Engineer: The target is an SH3b domain-containing protein from Streptomyces.

Target sequence: MRASAVRRLSTLAVGVGLTLSATIIATTPASAGSITCEMSGGELYVTAGSAPVRTKYYETGRVVDTVHRADRLNFTQWCKNSKGHLWYWVDKTYGVKDGWIYSGNVARI

Starting nanobody, numbered sequentially along the chain: QLQLVESGGGLVQAGGSMRLSCAASRNIVIDIMGWHRQAPGKQRELVAKIEGSSTDYADSVKGRFTISRDNTKNTVYLQMNSLKVEDTAVYYCAAISYAVGAGYWGQGTQVTVSS

Folding the sequences together gives this model.
């Protein structure tokens, strides 16, 4: 895959204790299927009855854990994958095995 | 698969310096690499990240910490100067792999800053 990364640095100052300098960075226009990732954090809660936590920010990733409605999660990264789907990397803060969770299964707190 | 192994942590006096290293098991040229930290009872937070030649830092460490990498050694560094007691945490190396569509974390290394 020849991924094109599109980065919108001037718009994202995310997470407590982070500052991103508001820098206008010229990026190449992304084609359909570009991937965008950021190391930024926040909290989520699970809205689905259950949801898999996976090794990849794609549904092809192996399931490493399952979380359930109302579970609280801490995330430290996000990616929008080549299909335009947003995924969060959830860490072990609240006892889940770390991995990627699909944004459709969660909501931001 | 990418394995990340941190080293260089330990005990240091406030005002001192320390360098953390993160050895990667393959080249990291196209990855986003970063350092996160987690203090007791706190959420894990981003400290610094590097993608290509672009770097970014948490406000609390700007001017004191420097992230760098040596692609020939597959290693990322965090140079920490003017250390403060509030910098005490477990420091984790992290990677986002565009090629595989996955994320990776090291085991963490303890940094303790004593006054």
């Amino acid at each position: 895959m020849r991924a094109s990364a599109v980065r919108r640095l001037s718009t994202l100052a995310v997470g407590v204790g982070l500052t991103l300098s508001a820098t206008i960075i010229a990026t190449t226009p992304a084609s359909a299927g570009s991937i965008t990732c950021e190391m930024s954090g926040g909290e989520l809660y699970v809205t689905a009855g259950s949801a898999p936590v996976r090794t990849k920010y794609y549904e092809t990733g192996r399931v490493v854990d399952t979380v359930h409605r109302a579970d609280r999660l801490n995330f430290t990264q996000w990616c929008k994958n080549s299909k335009g789907h947003l995924w969060y990397w959830v860490d072990k803060t609240y006892g889940v095995k770390d991995g990627w969770i699909y944004s459709g299964n969660v909501a931001r707190i | 698969q990418l394995q990340l192994v941190e080293s260089g942590g330990g005990l240091v006096q406030a005002g001192g310096s320390m360098r953390l290293s993160c050895a990667a098991s393959r080249n990291i040229v196209i990855d986003i690499m970063g350092w996160h930290r987690q203090a007791p009872g706190k959420q894990r937070e981003l400290v610094a990240k590097i993608e290509g030649s672009s770097t970014d830092y948490a406000d609390s460490v700007k001017g004191r910490f420097t992230i760098s990498r040596d692609n020939t050694k597959n290693t990322v560094y965090l140079q920490m100067n003017s250390l403060k007691v509030e910098d005490t945490a477990v420091y984790y190396c992290a990677a986002i792999s565009y090629a595989v569509g996955a994320g990776y974390w090291g085991q963490g290394t303890q940094v303790t800053v004593s006054s």

Analyst: All structures and binding outcomes here are computed predictions, not measurements.

Engineer: The first step makes G101I and A102Y in the binder's CDR3. How does it fare?

Analyst: It scores far below the starting design. Binder Gly101 forms a backbone-to-backbone hydrogen bond with target Tyr57, while Ala102 grazes the target's Thr55, Lys56, Tyr57 and Trp100. The variant has no reliable placement on the target. Bulky side chains may crowd this close approach, though their separate effects are unknown.

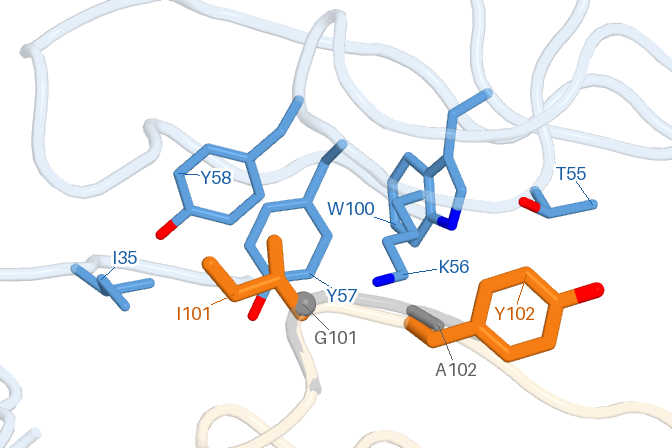
G101I and A102Y overlaid on the earlier pose near target Thr55, Lys56, Tyr57 and Trp100, with old side chains gray, new ones orange and target residues blue. Each close-up shows one of several predicted models, with close polar atoms joined by dashes; the text follows the consensus of the predictions, so the two can differ.

Engineer: What about S97R with G101T?

Analyst: This pair also scores far below the start. Binder Ser97 and Gly101 both make backbone hydrogen bonds with target Tyr57, and once they are replaced the binding geometry is uncertain. Branched threonine might restrict a backbone shape that glycine allows, but the long, charged arginine could equally be responsible.

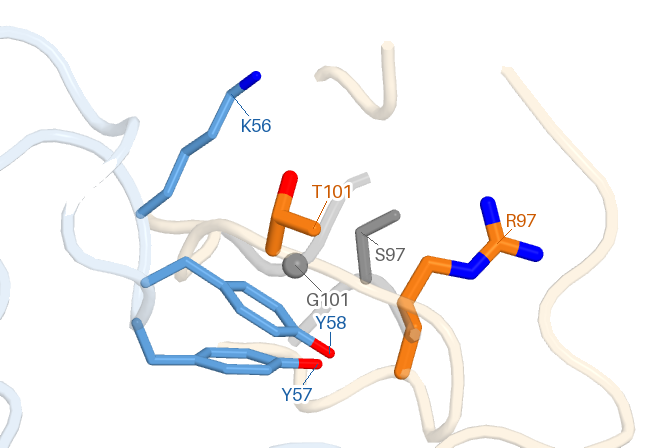
S97R and G101T beside target Lys56, Tyr57 and Tyr58.

Engineer: And Y98E with V100W, in the same loop?

Analyst: The result scores below the start. Binder Tyr98 rests against target Ile35 and Cys37, and Val100 just reaches target Lys56. The new contacts cannot be assigned with confidence. Trading an aromatic ring for a charge beside a nonpolar patch is a plausible cost, although the tryptophan may contribute.

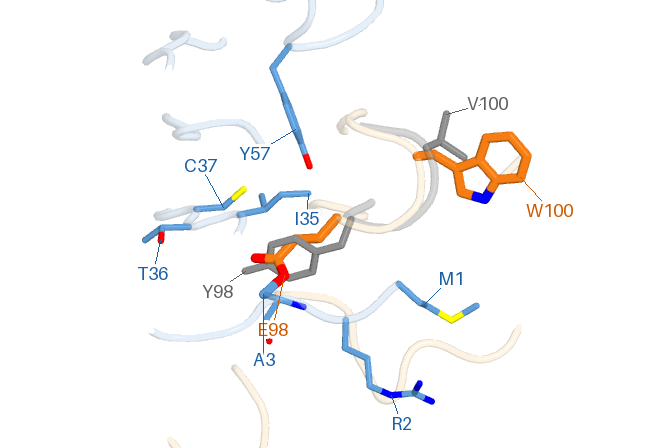
Y98E and V100W with target Ile35, Thr36, Cys37 and Tyr57.

Engineer: What happens with I30L in CDR1 and G103S in CDR3?

Analyst: That design scores above the start and becomes the running best, so both changes carry forward. Binder position 30 has no consistent target contact with either side chain. Gly103 only brushes target Thr55, Trp89 and Trp100, whereas Ser103 lies against both tryptophans and hydrogen-bonds to target Gln77. Binder Ser97 loses its backbone bond to target Tyr57. The contacts point to the serine, but this step alone cannot separate the two changes.

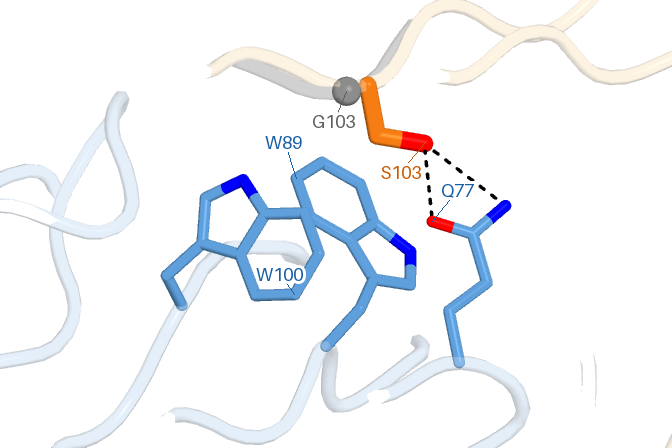
G103S among target Gln77, Trp89 and Trp100.

Engineer: How does A102L do on that background?

Analyst: It scores far below the running best. Binder Ala102 lightly touches target Thr55, Tyr57 and Trp100, while leucine leans on target Lys56, and the backbone bond from binder Gly101 to target Tyr57 disappears. Binder Lys49 gains a hydrogen bond to the target's Met39 backbone and Tyr98 reaches target Thr36, apparently without compensating. A small residue at 102 probably lets the two backbones meet.

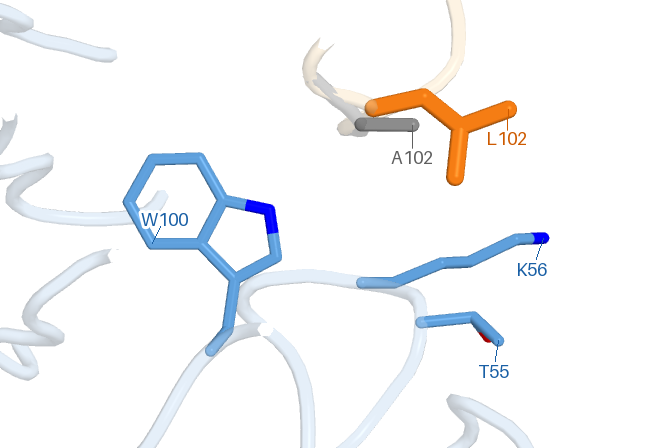
A102L next to target Thr55, Lys56 and Trp100.

Engineer: What do V100I and G101E do together?

Analyst: They score below the running best. Binder Ile100 skims target Lys56 just as valine does. Glu101 lies against target Tyr57 and Tyr58, but lacks glycine's backbone bond to Tyr57. In the binder's framework, Arg44 gains contact with target Asp91, and Trp105 with target Thr76. The added packing may be worth less than the lost bond, though neither change is isolated.

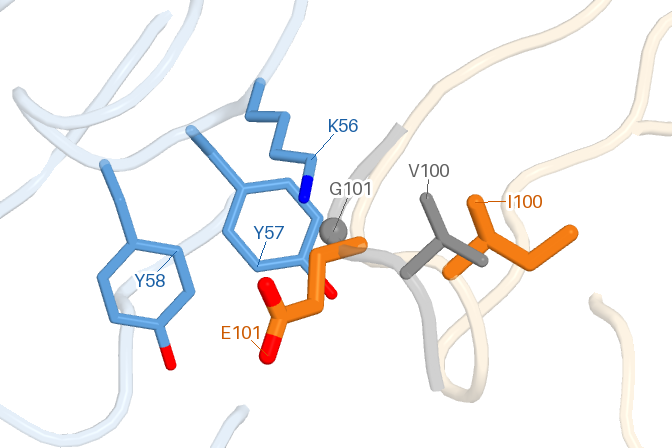
V100I and G101E alongside target Lys56, Tyr57 and Tyr58.

Engineer: Over in CDR1, what comes of G34I?

Analyst: The variant scores far below the running best. Binder Gly34 sits at the edge of contact with target Met39, and with isoleucine no dependable complex emerges. The likely reading is that this spot has no room for a branched side chain, either against the target or within the nanobody.

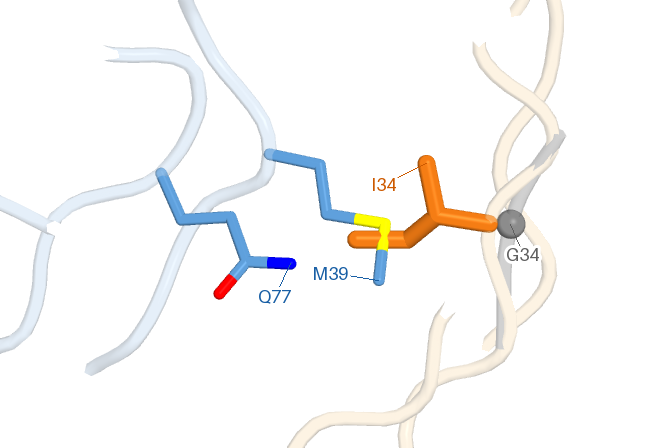
G34I overlaid on the earlier pose near target Met39 and Gln77.

Engineer: How about S103M?

Analyst: Methionine scores far below serine here. Binder Ser103 offers a hydroxyl to target Gln77 while fitting against target Trp89 and Trp100. Methionine is longer and has no hydroxyl, so it probably suits neither the space nor the polar partner. Its own position is too uncertain to describe.

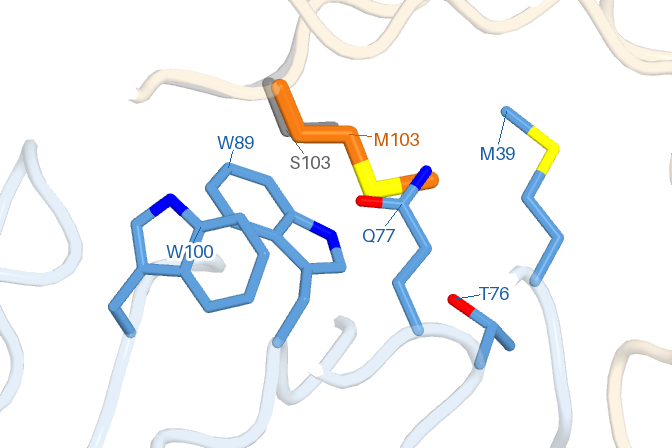
S103M overlaid on the earlier pose near target Gln77, Trp89 and Trp100.

Engineer: And S103G, which restores the starting residue while keeping binder Leu30?

Analyst: That scores far below the running best. The hydrogen bond to target Gln77 goes, contact with target Trp89 and Trp100 becomes marginal, and binder His36 comes away from target Met39. This step isolates position 103 and shows that the serine itself matters to predicted binding. With methionine also disfavored, the site seems to suit a small polar side chain.

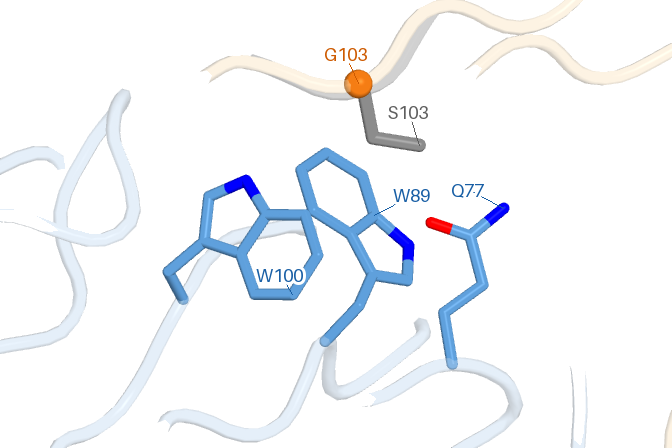
S103G facing target Gln77, Trp89 and Trp100.

Engineer: What does V100E give?

Analyst: It scores far above the running best and takes its place, with Glu100 joining Leu30 and Ser103. The contacts do not explain the gain, since valine and glutamate both merely graze target Lys56. A negative charge near that lysine could be favorable, and glutamate may tolerate exposure to water better, but no salt bridge appears in the model.

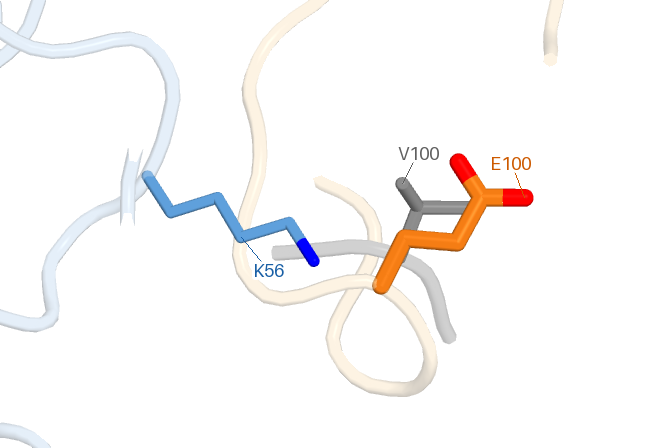
V100E near target Lys56.

Engineer: The next step pairs M33W in CDR1 with A95L in CDR3. Where does it land?

Analyst: It scores far below the running best. Binder position 33 stays in faint contact with target Met39, while Leu95 loses alanine's light touch on target Met39 and Gln77. Farther off, binder His36 separates from target Thr76, and binder Gln43 stops packing against target Glu43 and Asn74. The larger residues may shift how the framework sits, though neither can be singled out.

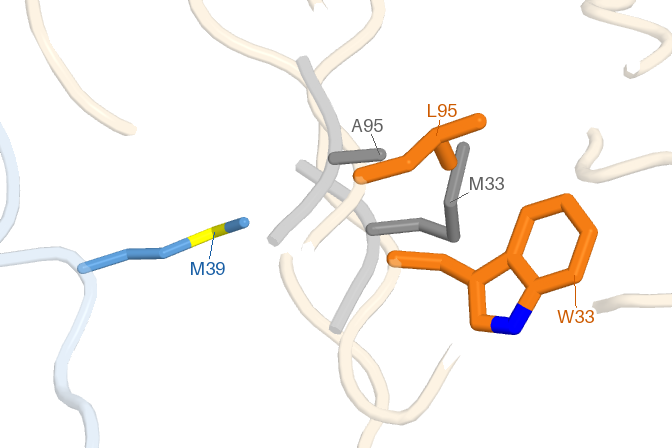
M33W and A95L around target Met39.

Engineer: What about I32F in CDR1 with K49L in CDR2?

Analyst: Together they score far below the running best, with no trustworthy bound arrangement. Binder Ile32 nestles against target Cys37 and Met39, and Lys49 both touches that methionine and forms a salt bridge with target Glu38. Leucine cannot keep the charge pair, and phenylalanine may be too large for isoleucine's place. Either could account for the drop.

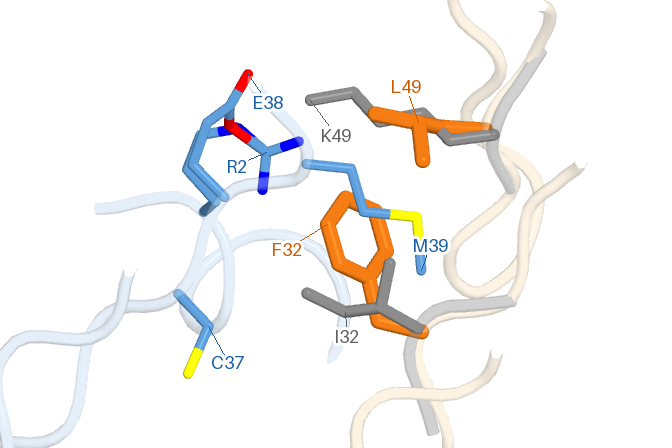
I32F and K49L overlaid on the earlier pose near target Cys37, Glu38 and Met39.

Engineer: Staying in CDR2, how does E51T compare?

Analyst: It scores below the running best. Neither glutamate nor threonine keeps a stable target contact at binder position 51, so there is no direct explanation. Elsewhere, binder Gln43 loses its packing against target Glu43 and Asn74, and binder Arg44 leaves target Thr76, which suggests an indirect effect on the nanobody's orientation.

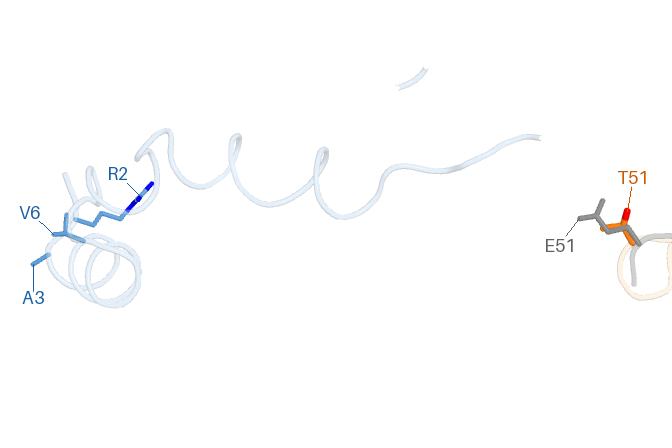
E51T with target Arg2, Ala3 and Val6.

Engineer: And A94V, at the base of CDR3?

Analyst: Valine scores below the running best. Binder Ala94 only skirts target Met39 and Gln77, whereas Val94 presses against Met39, and binder Arg44 gains a salt bridge with target Asp98. However, Arg44 gives up target Thr76, and binder Gln43 no longer rests against target Glu43 and Asn74. Closer contact in one place seems to cost the fit in another.

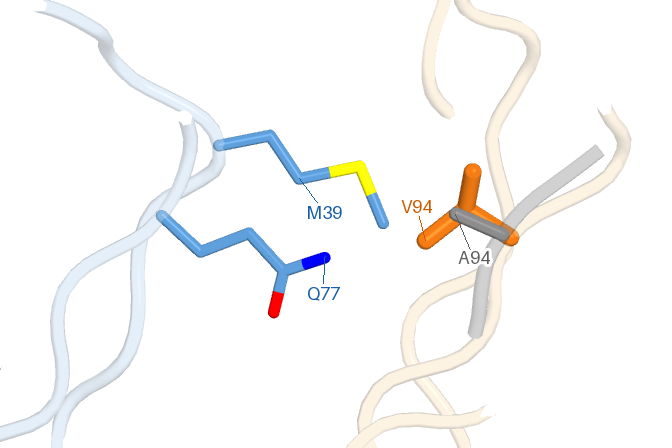
A94V beside target Met39 and Gln77.

Engineer: What is the effect of M33G?

Analyst: It scores far below the running best. Glycine, like methionine, makes only slight contact with target Met39. Binder Ile96 picks up target Cys79, but packing is lost between binder His36 and target Thr76, and between binder Gln43 and target Glu43 and Asn74. The same losses accompany M33W with A95L, so Met33 may support the shape of the nanobody's binding face.

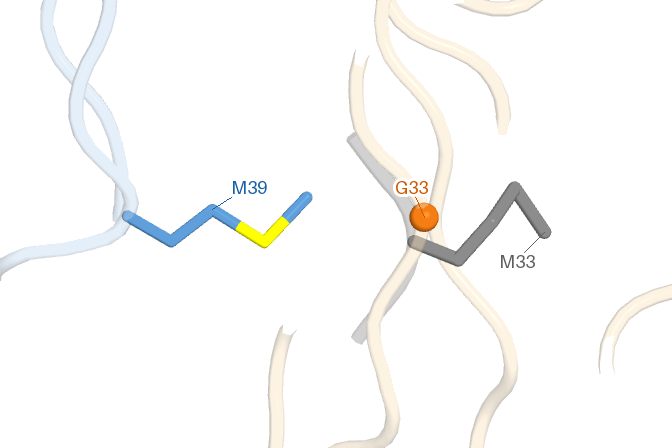
M33G near target Met39.

Engineer: How do L30F and I96R fare together?

Analyst: The pair scores far below the running best, and the prediction settles on no clear pose. Binder Leu30 has no lasting target contact, but Ile96 sits against target Cys37, Met39 and Gln77. A charged arginine on that largely nonpolar surface is the more obvious suspect, although an effect of the phenylalanine cannot be excluded.

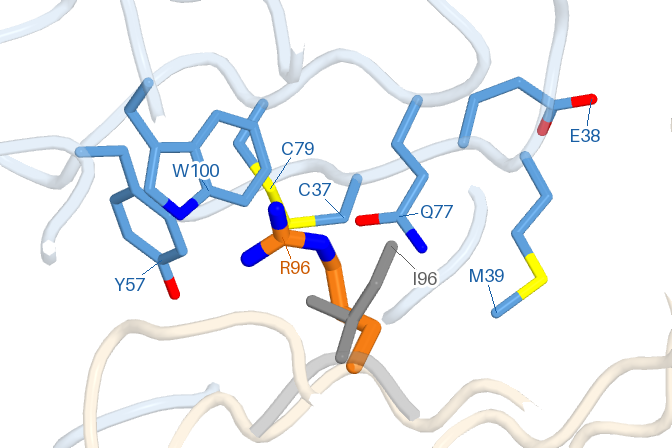
I96R overlaid on the earlier pose near target Cys37, Met39, Gln77 and Cys79.

Engineer: What about I96L with S103G?

Analyst: This combination scores far below the running best and cannot be placed reliably. It alters binder Ile96, which covers target Cys37, Met39 and Gln77, and removes the serine that bonds to Gln77 and meets target Trp89 and Trp100. Since S103G alone is very costly in the earlier step, this says little about whether leucine could serve at 96.

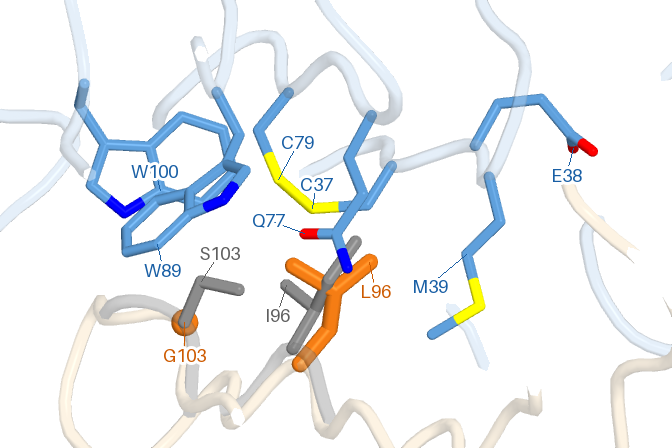
I96L and S103G with target Cys37, Met39, Gln77, Trp89 and Trp100.

Engineer: Which design ranks highest overall?

Analyst: The one carrying I30L, V100E and G103S. It scores far above the start, and its interface is predicted with confidence.

Its sequence is: QLQLVESGGGLVQAGGSMRLSCAASRNIVLDIMGWHRQAPGKQRELVAKIEGSSTDYADSVKGRFTISRDNTKNTVYLQMNSLKVEDTAVYYCAAISYAEGASYWGQGTQVTVSS

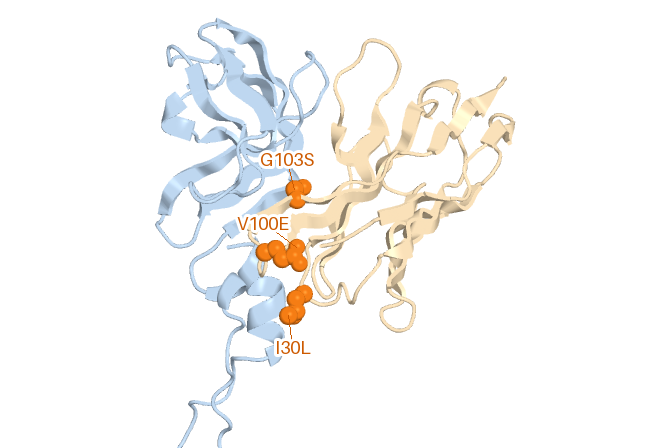
The whole final complex, with the target pale blue, the binder pale orange and the side chains that differ from the start as orange spheres.

Engineer: So what does this target want from a binder?

Analyst: The predictions favor nonpolar cover for the target's strand residues Cys37 and Met39. Binder Ile32 and Ile96 touch both, His36 and Leu46 add to the contact with Met39, and Tyr98 covers target Ile35 and Cys37. Alongside, the positive charge of binder Lys49 pairs with target Glu38. Support for positions 32, 49, 96 and 98 comes from contacts and paired changes, so their individual weights are uncertain.

In the binder's CDR3, the clearest preferences are glutamate at 100, near target Lys56, and a small hydrogen-bonding serine at 103, against target Gln77, Trp89 and Trp100. Between them, glycine at 101 and alanine at 102 appear to preserve the backbone bond to target Tyr57.

The framework also takes part in the modeled interface, though no step changes it. Binder Gln38 hydrogen-bonds to target Thr93, and binder Gln43 to target Glu43 and Tyr94, while Arg44 lies against target Thr76 and Asp91, and Trp105 against target Trp89.

The predictions disfavor added bulk at binder positions 34, 94, 102 and 103, loss of the serine at 103, and possibly charge at 96 or 98. They also favor keeping binder Met33 and Glu51, which have little direct contact with the target but may help hold the framework against it.